User: The target is a CENP-V/GFA domain-containing protein from Dothideomycetes.

Target sequence: MTEDTRITRSVRCNCGKVSFTVTGIDRLAVHCYCVNCQRTTGSAFAHNHRFSEASIIFDRGEEFVKQYADGDTDSKRLMLRHFCVNCGSPLFLKSTAVADFVAVHEGSTTEKSKSQPVLELFVHEKHPWIGDVKGDYRGPPPFPWDPQPCSSA

Starting minibinder: GLSYEEAAEMATRIEKYQYKSSSEHIKEALKILKKFKKYIKKNMKNKKDKKKIEKEIDYLMAMLYQ

Co-folded model of the target and the binder:
């Protein structure tokens, strides 16, 4: 909110048939250790860079992108995983809950970010030999929010 | 009422609340976000500002399920 920065990132698949850019508010990068992210990437975690108010512009190969709806079909919260049908490269995710939220897989970016991931998700699925993410984000103090009526109430 | 600047600062604090998570931390983060959404509905009067903060809450919820 108060320190929003808009950036553009470029993504391509391994075979080169798919190429696109994502532009949006930079929501920084994370490691996700959930089992589905591990399966999707064939790796110990997904390294995702997230965007809000995002737009995707394909340079080529939108027709090679296929979507997999990952999650409970009775839920309104599905992860829409996108990959290249020719080479299998995982490329980006969207959410059914918020249409202009996009996460790209950092492994498929053409110019690597110099910023470290700022947090780790689903750490109970993390292999014990993987070290901690170290970044500027240390985690906040205990959440101090106390909902009270404002003076106008 | 609650100003846009006050609500935006609260949303920023919730975003920075995220750290190494487990299933319990994700459930607690969702409870905080739902409670915040109710608080915003009750205490913000400006419709445009309220919608903007509610959209931010939706982003914060989506960010828990990378």
């Amino acid at each position: 909110m108060t320190e929003d920065t808009r950036i553009t990132r470029s993504v391509r698949c391994n075979c080169g048939k798919v190429s696109f850019t994502v532009t949006g508010i930079d929501r920084l990068a994370v490691h996700c250790y959930c089992v589905n992210c591990q399966r999707t990437t064939g790796s110990a975690f997904a390294h995702n860079h997230r965007f809000s108010e995002a737009s995707i512009i394909f340079d080529r190969g939108e027709e090679f992108v296929k979507q997999y709806a990952d999650g409970d079909t009775d839920s309104k919260r599905l992860m829409l995983r996108h990959f290249c049908v020719n080479c299998g490269s995982p490329l980006f995710l969207k959410s059914t809950a918020v249409a202009d939220f996009v996460a790209v897989h950092e492994g498929s970016t053409t110019e690597k970010s110099k910023s470290q991931p700022v947090l780790e998700l689903f750490v109970h699925e993390k292999h014990p030999w993987i070290g901690d993410v170290k970044g500027d984000y240390r985690g906040p103090p205990p959440f101090p929010w106390d909902p009270q009526p404002c003076s106008s109430a | 009422g609650l100003s846009y600047e006050e609500a935006a600062e609260m949303a920023t604090r919730i975003e920075k609340y995220q750290y190494k998570s487990s299933s319990e931390h994700i459930k607690e983060a969702l409870k905080i976000l739902k409670k915040f959404k109710k608080y915003i509905k009750k205490n913000m009067k400006n419709k445009k500002d309220k919608k903007k903060i509610e959209k931010e809450i939706d982003y914060l919820m989506a960010m828990l399920y990378q």

All structures and binding outcomes here are computational estimates, and none has been measured.

The first mutant changes the binder's lysine 16 to tyrosine and glutamine 66 to tryptophan. Lys16 touches target Tyr137, and Gln66 meets target Arg50, Phe101 and Leu121. Is it an improvement?

Advisor: No, it is predicted to be on par, so the starting sequence remains the working design. The binder shifts, Tyr16 meets target Arg138, and Trp66 reaches a patch including target Cys32, Leu93 and Ala103. The bulky ring finds room without evident benefit.

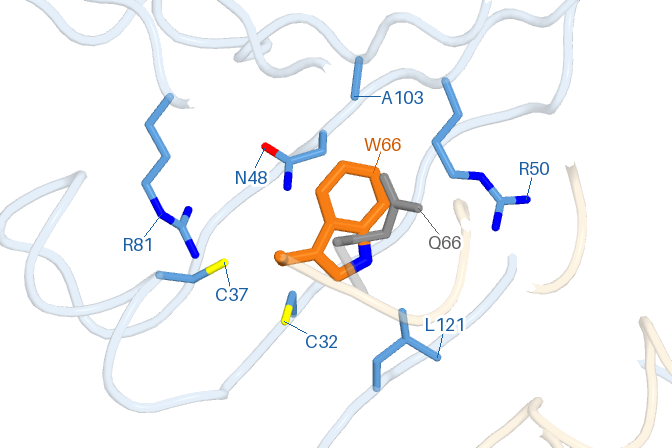
Glutamine 66 to tryptophan near target Cys32, Arg50 and Ala103, with the old side chain gray, the new orange and target residues blue. In every panel, a dashed line is a polar contact in that particular model; the description keeps to bonds found in a majority of the models.

User: Tyr59, in the third helix, lies against target Ser52, Val98, Asp100 and Phe101, hydrogen bonding to Asp100 and the Glu53 backbone. Does tyrosine 59 to isoleucine improve binding?

Advisor: No, predicted binding is comparable. Isoleucine loses the hydrogen bonds but still touches target Ser52, Val98 and Phe101, suggesting that hydrophobic contact suffices here.

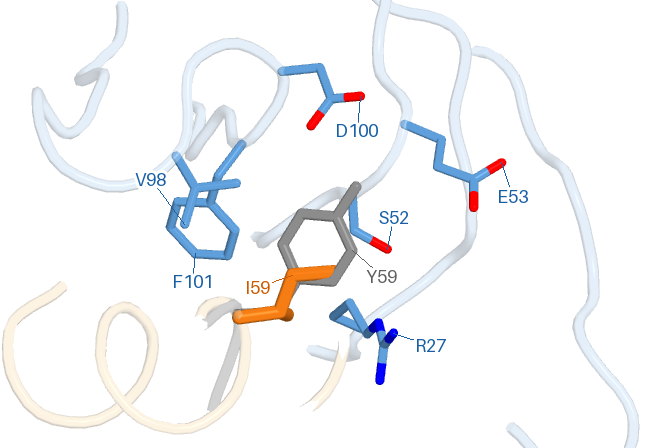
Tyrosine 59 to isoleucine beside target Val98, Asp100 and Phe101.

User: Ile14 grazes target Phe143, and Gln66 sits by target Arg50 and Phe101. Say whether isoleucine 14 to phenylalanine with glutamine 66 to arginine raises binding.

Advisor: It doesn't; modelled binding is flat. Phe14 touches target Pro141, while Arg66 forms salt bridges with target Asp72 and Asp74. The chain's end may simply trade one site for another.

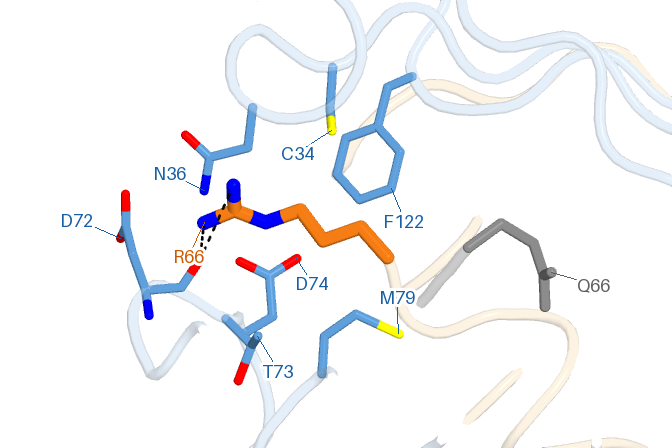
Glutamine 66 to arginine with target Asp72, Asp74 and Phe122.

User: Glu56 touches target Met1 and forms a salt bridge with target Arg27, while Tyr59 covers target Val98 and Phe101. Do glutamate 56 to methionine and tyrosine 59 to arginine make the binder stickier?

Advisor: No, far less sticky in the prediction, with no reliable placement on the target. Losing the salt bridge or putting charge on a hydrophobic patch could each be responsible.

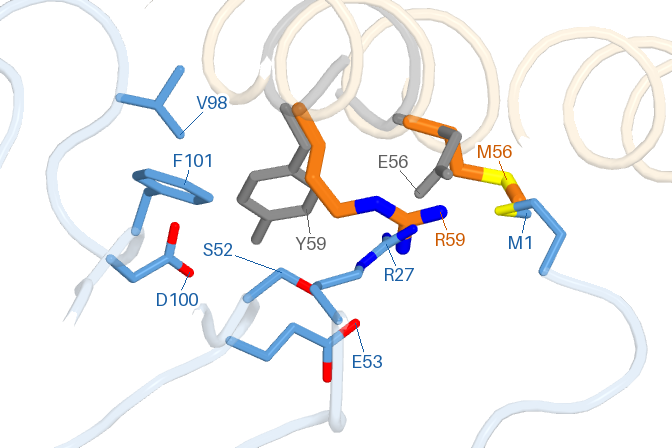
Glutamate 56 to methionine and tyrosine 59 to arginine, overlaid on the earlier pose near target Arg27 and Phe101.

User: What consequence does isoleucine 14 to phenylalanine with glutamate 56 to glycine have? The old residues skim target Phe143 and pair with target Arg27, respectively.

Advisor: Predicted binding becomes much weaker, and the pose is uncertain. Phe14 was tolerated earlier, so suspicion falls on glycine, which removes the charge and tends to destabilize helices.

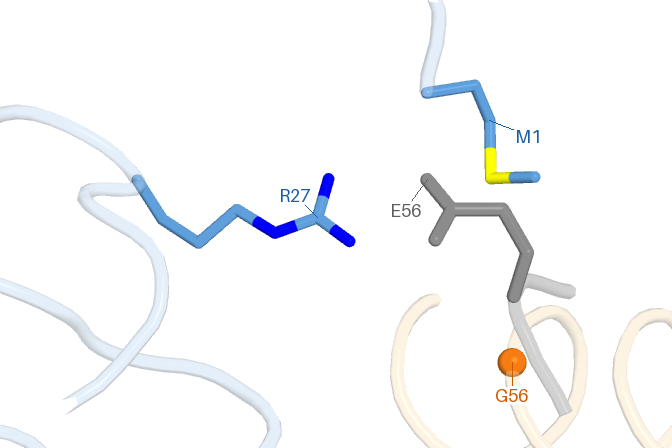
Glutamate 56 to glycine, overlaid on the earlier pose by target Met1 and Arg27.

User: Tyr17 rests on target Pro140, and Tyr65 on target Arg77. Does tyrosine 17 to methionine with tyrosine 65 to glutamine represent an improvement?

Advisor: No, a large predicted regression, without a dependable pose. Aromatic rings stack well against proline and arginine, so either loss could matter.

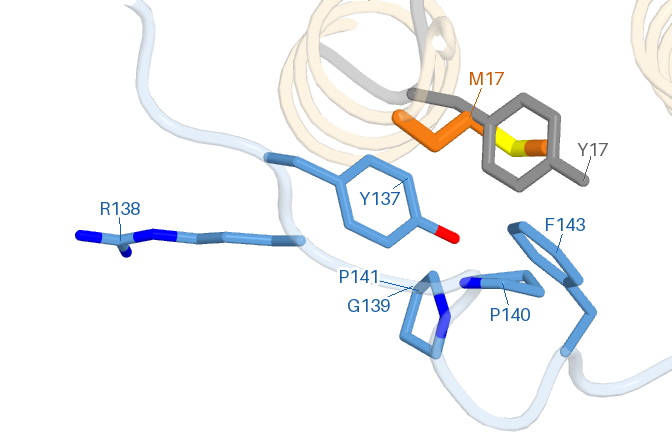
Tyrosine 17 to methionine near target Pro140 and Pro141.

User: Is glutamate 56 to aspartate, at the salt bridge with target Arg27, an improvement?

Advisor: No, it is a big predicted step backward, leaving the binder's placement unclear. Charge alone seems insufficient: aspartate is shorter and less suited to a helix, so it may not reach the arginine properly.

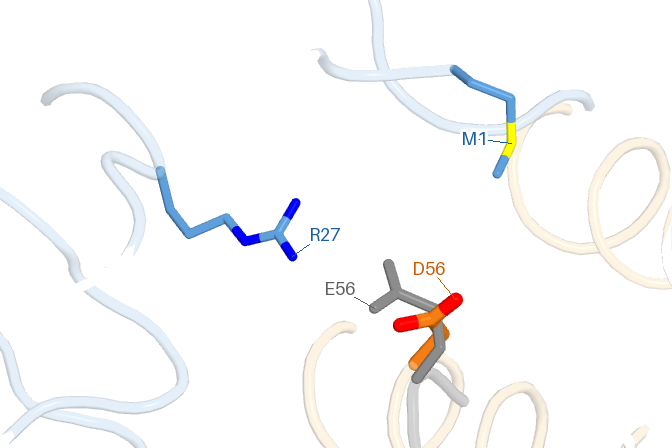
Glutamate 56 to aspartate beside target Met1 and Arg27.

User: In the binder's first loop, Lys20 forms a salt bridge with target Asp132, and Ser22 brushes target Val123 and His124. Do lysine 20 to alanine and serine 22 to alanine improve binding?

Advisor: No, computed binding declines, and no trustworthy pose emerges. The lost charge pair is a plausible cause, though the serine may contribute.

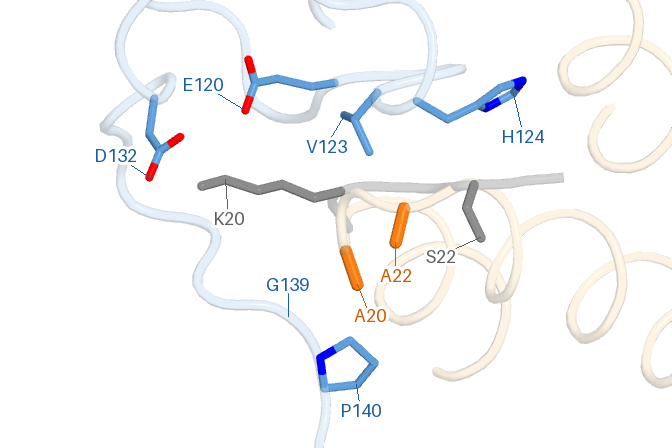
Lysine 20 and serine 22 to alanine, overlaid on the earlier pose near target His124 and Asp132.

User: Lys20 pairs with target Asp132, and Tyr65 leans on target Arg77. Say whether lysine 20 to arginine with tyrosine 65 to glutamine raises binding.

Advisor: It doesn't; it lowers predicted binding sharply, and the complex is unresolved. Arginine preserves the charge, and Gln65 has now appeared in two poor mutants, making it the likelier culprit.

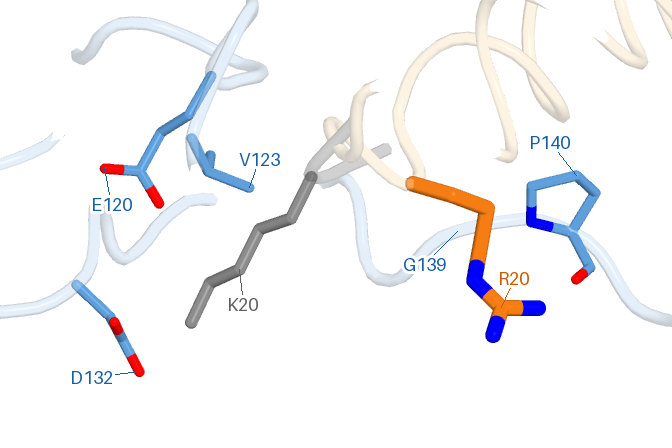
Lysine 20 to arginine, overlaid on the earlier pose near target Glu120 and Asp132.

User: Met10 touches target Trp145. Ser21 touches target Leu121 and hydrogen bonds to the target backbone at Glu120, Phe122 and Val123. Do methionine 10 to isoleucine and serine 21 to methionine make the binder stickier?

Advisor: Yes, far stickier by prediction, and this becomes the working design. Ile10 keeps the Trp145 contact. Met21 lies against target Leu121 and pairs backbone to backbone with Glu120, Phe122 and Val123. Binder Tyr19 gains a backbone bond to target Glu120, and binder Ser23 meets target Phe122. The loop seems better seated, though neither substitution can be credited alone.

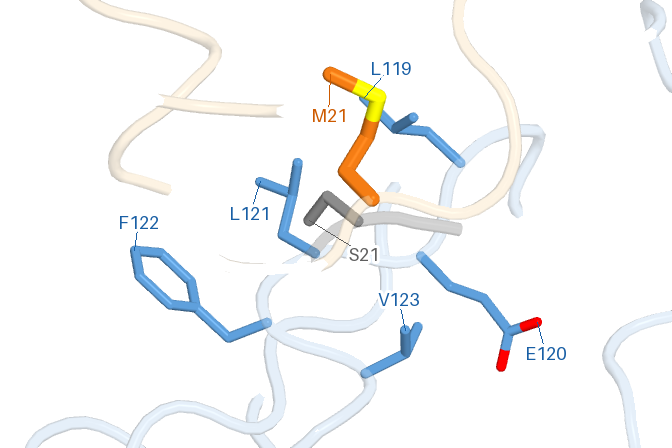
Serine 21 to methionine along target Leu119 to Val123.

User: What does tyrosine 19 to histidine do, given Tyr19's backbone bond to target Glu120?

Advisor: Predicted binding becomes far weaker, with no settled pose. Histidine could make the same backbone bond, so that contact doesn't explain it; the larger, less polar ring may be needed.

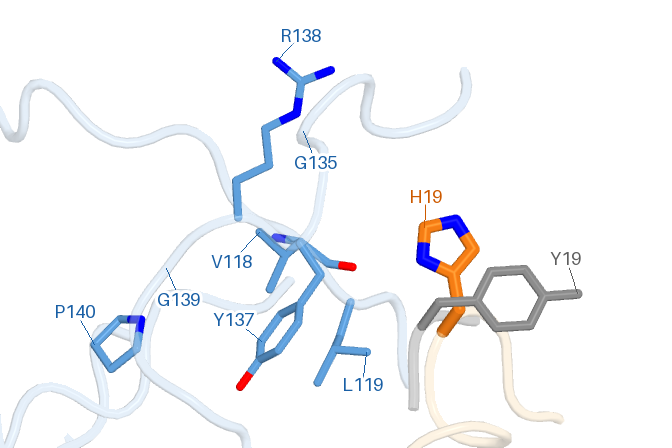
Tyrosine 19 to histidine near target Leu119 and Tyr137.

User: Lys20 now touches target Glu120 as well as Asp132, and Leu30 in the second helix just reaches target Arg77. Does lysine 20 to arginine with leucine 30 to alanine represent an improvement?

Advisor: Yes, a predicted improvement, and both join the working design. Arg20 forms salt bridges with both target acids and hydrogen bonds to the target's Val133 backbone, while Ala30 makes no lasting contact. Arginine's broad charged tip probably suits this site, although the substitutions aren't separated.

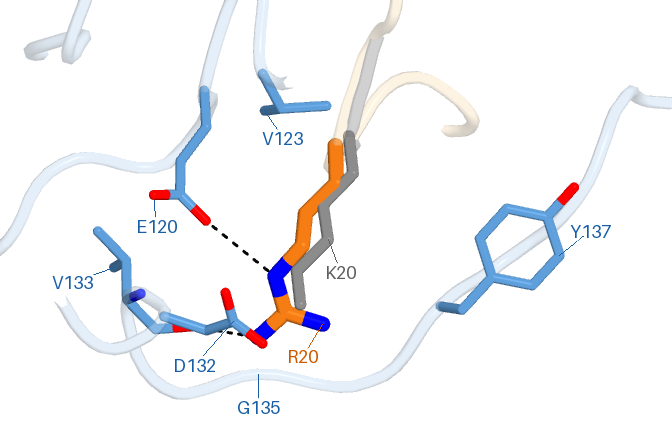
Lysine 20 to arginine with target Glu120, Asp132 and Val133.

User: Tyr19 now also lies along target Gly135 to Tyr137, bonding to the Val133 and Gly135 backbone. Tyr59 still covers target Val98 and Phe101. Is tyrosine 19 to aspartate with tyrosine 59 to glutamine an improvement?

Advisor: No, predicted binding falls steeply, and the docking is doubtful. Both sites lose a ring to a polar group, and Asp19 may also be repelled by nearby target acids.

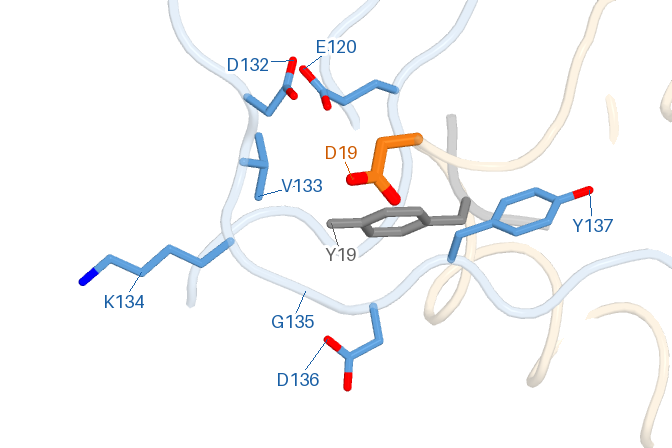
Tyrosine 19 to aspartate, overlaid on the earlier pose near target Glu120, Asp136 and Tyr137.

User: Gln18 lightly touches target Val118 and Leu119, and Tyr65 contacts target Arg77. Do glutamine 18 to lysine and tyrosine 65 to lysine improve binding?

Advisor: No, modelled binding declines greatly, with no convincing pose. Lys65 would put a positive charge beside the target's arginine, though Lys18 may share the blame.

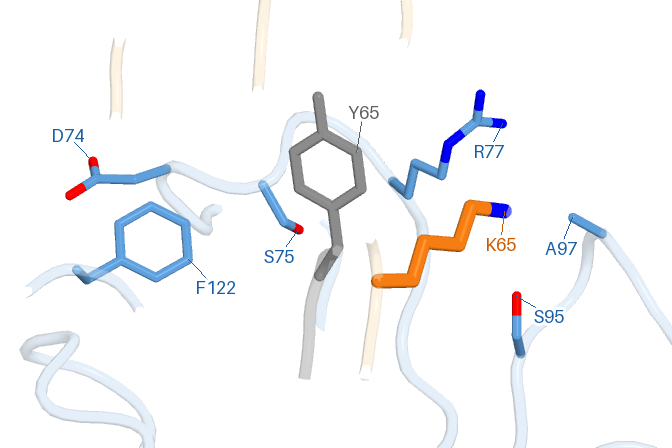
Tyrosine 65 to lysine, overlaid on the earlier pose near target Arg77 and Phe122.

User: Gln66 currently touches target Val30 and Arg50. Say whether glutamine 66 to tyrosine raises binding.

Advisor: It doesn't; predicted binding is level. Tyr66 nestles among target Met79, Leu93 and Phe101 and hydrogen bonds to Ser95, but binder Ile32 loses target Trp145. Again, new contacts at this end bring no apparent gain.

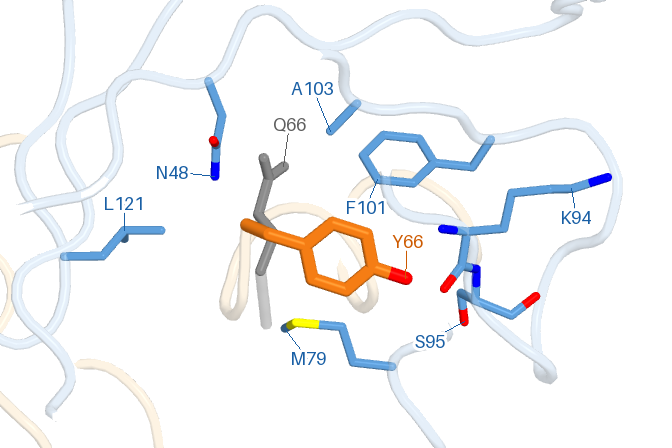
Glutamine 66 to tyrosine among target Met79, Ser95 and Phe101.

User: Leu60 makes only glancing contact with target Arg27. Does leucine 60 to isoleucine make the binder stickier?

Advisor: No, it is predicted to be less sticky. Ile60 has no persistent target contact, and binder Tyr19 loses its bond to target Val133. The local contacts explain little; the altered shape may disturb how the helices fit together.

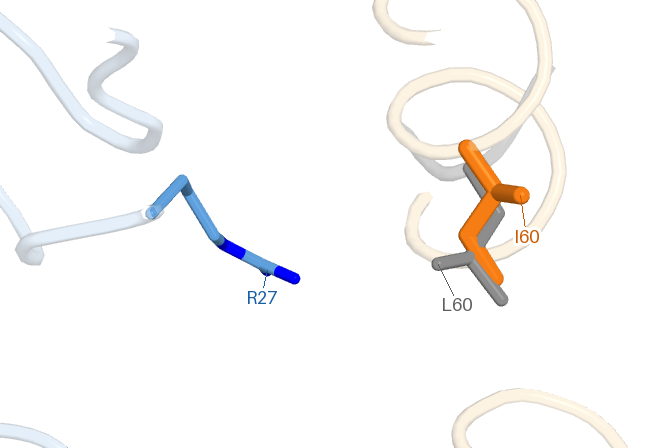
Leucine 60 to isoleucine near target Arg27.

User: Ala62 touches target Phe101. What consequence does alanine 62 to valine have?

Advisor: Predicted binding becomes stronger, and Val62 enters the working design. It reaches target Ser95 and Val98 as well as Phe101, probably filling space that alanine left open. Binder Gln66 moves toward target Met79 and Phe101.

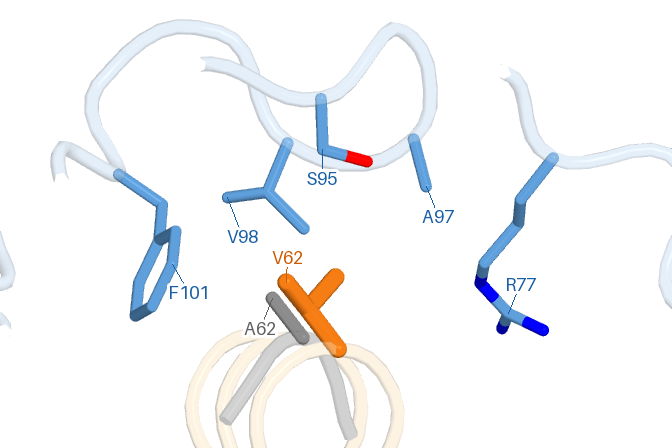
Alanine 62 to valine beside target Ser95, Val98 and Phe101.

User: Ile14 now rests against target Trp145, and Arg20 bridges target Glu120 and Asp132. Does isoleucine 14 to glutamate with arginine 20 to phenylalanine represent an improvement?

Advisor: No, a major predicted regression. Glu14 leaves Trp145 for target Pro142, and Phe20 touches target Val123 and Tyr137 but cannot form salt bridges. Both sites probably get the opposite of the chemistry they prefer.

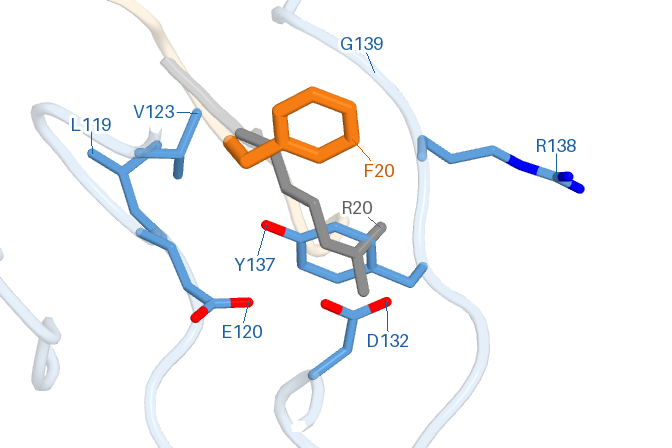
Arginine 20 to phenylalanine near target Glu120, Asp132 and Tyr137.

User: With Ile14 against target Trp145 and Lys16 against target Tyr137, is isoleucine 14 to lysine plus lysine 16 to tyrosine an improvement?

Advisor: No, a predicted step backward. The binder shifts; Lys14 still touches Trp145, but Tyr16 has no stable partner. Binder Ile10 loses Trp145, and binder Glu15 loses its salt bridge to target Arg27. Tyr16 was tolerated earlier, so the charge at 14 may be the trouble.

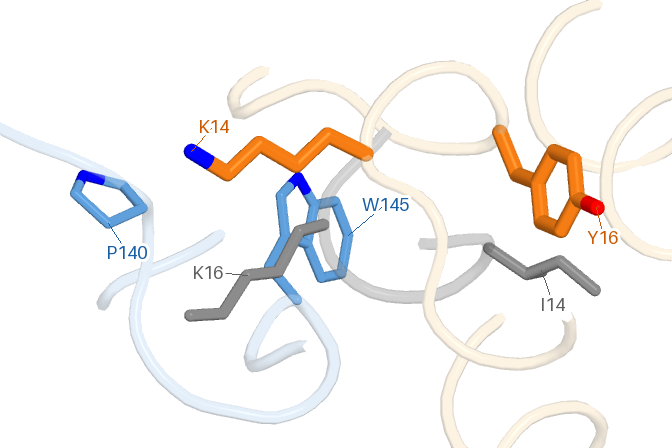
Isoleucine 14 to lysine and lysine 16 to tyrosine by target Pro140 and Trp145, with the old binder overlaid on the new pose.

User: Which design is best overall?

Advisor: The one carrying Ile10, Arg20, Met21, Ala30 and Val62. It is predicted to bind far better than the start, with a confidently modelled interface.

Final sequence: GLSYEEAAEIATRIEKYQYRMSSEHIKEAAKILKKFKKYIKKNMKNKKDKKKIEKEIDYLMVMLYQ

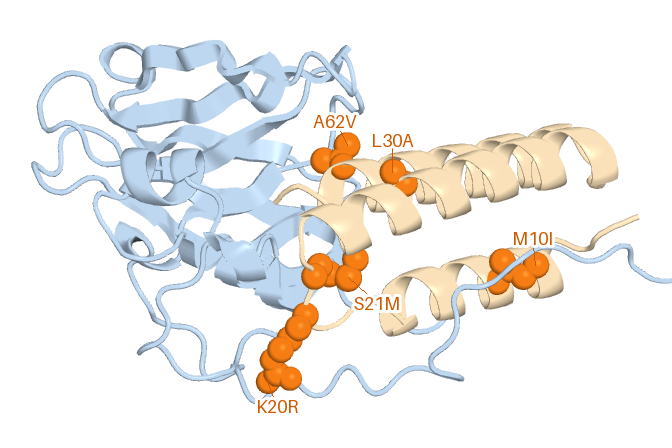
The final complex, with the target pale blue, the binder pale orange and the changed side chains as orange spheres.

User: What does this target want from a binder?

Advisor: The predictions favor a loop that pairs with the target's backbone from Glu120 to Val123, with tyrosine at binder position 19, arginine at 20 facing target Glu120 and Asp132, and methionine at 21 against target Leu121. They favor hydrophobic residues at 10 and 14 around target Trp145. On the third helix, they favor glutamate at 56 for target Arg27, leucine at 60, and tyrosine or isoleucine at 59 with valine at 62 over target Val98 and Phe101. Tyrosines 17 and 65 look worth keeping, though neither was changed alone.

They disfavor shortening or neutralizing Glu56, replacing Tyr19 with smaller polar residues and, judging from paired substitutions, removing the positive charge at 20, adding charge at 14 or making 59 strongly polar. Position 66 accepts varied side chains without predicted gain.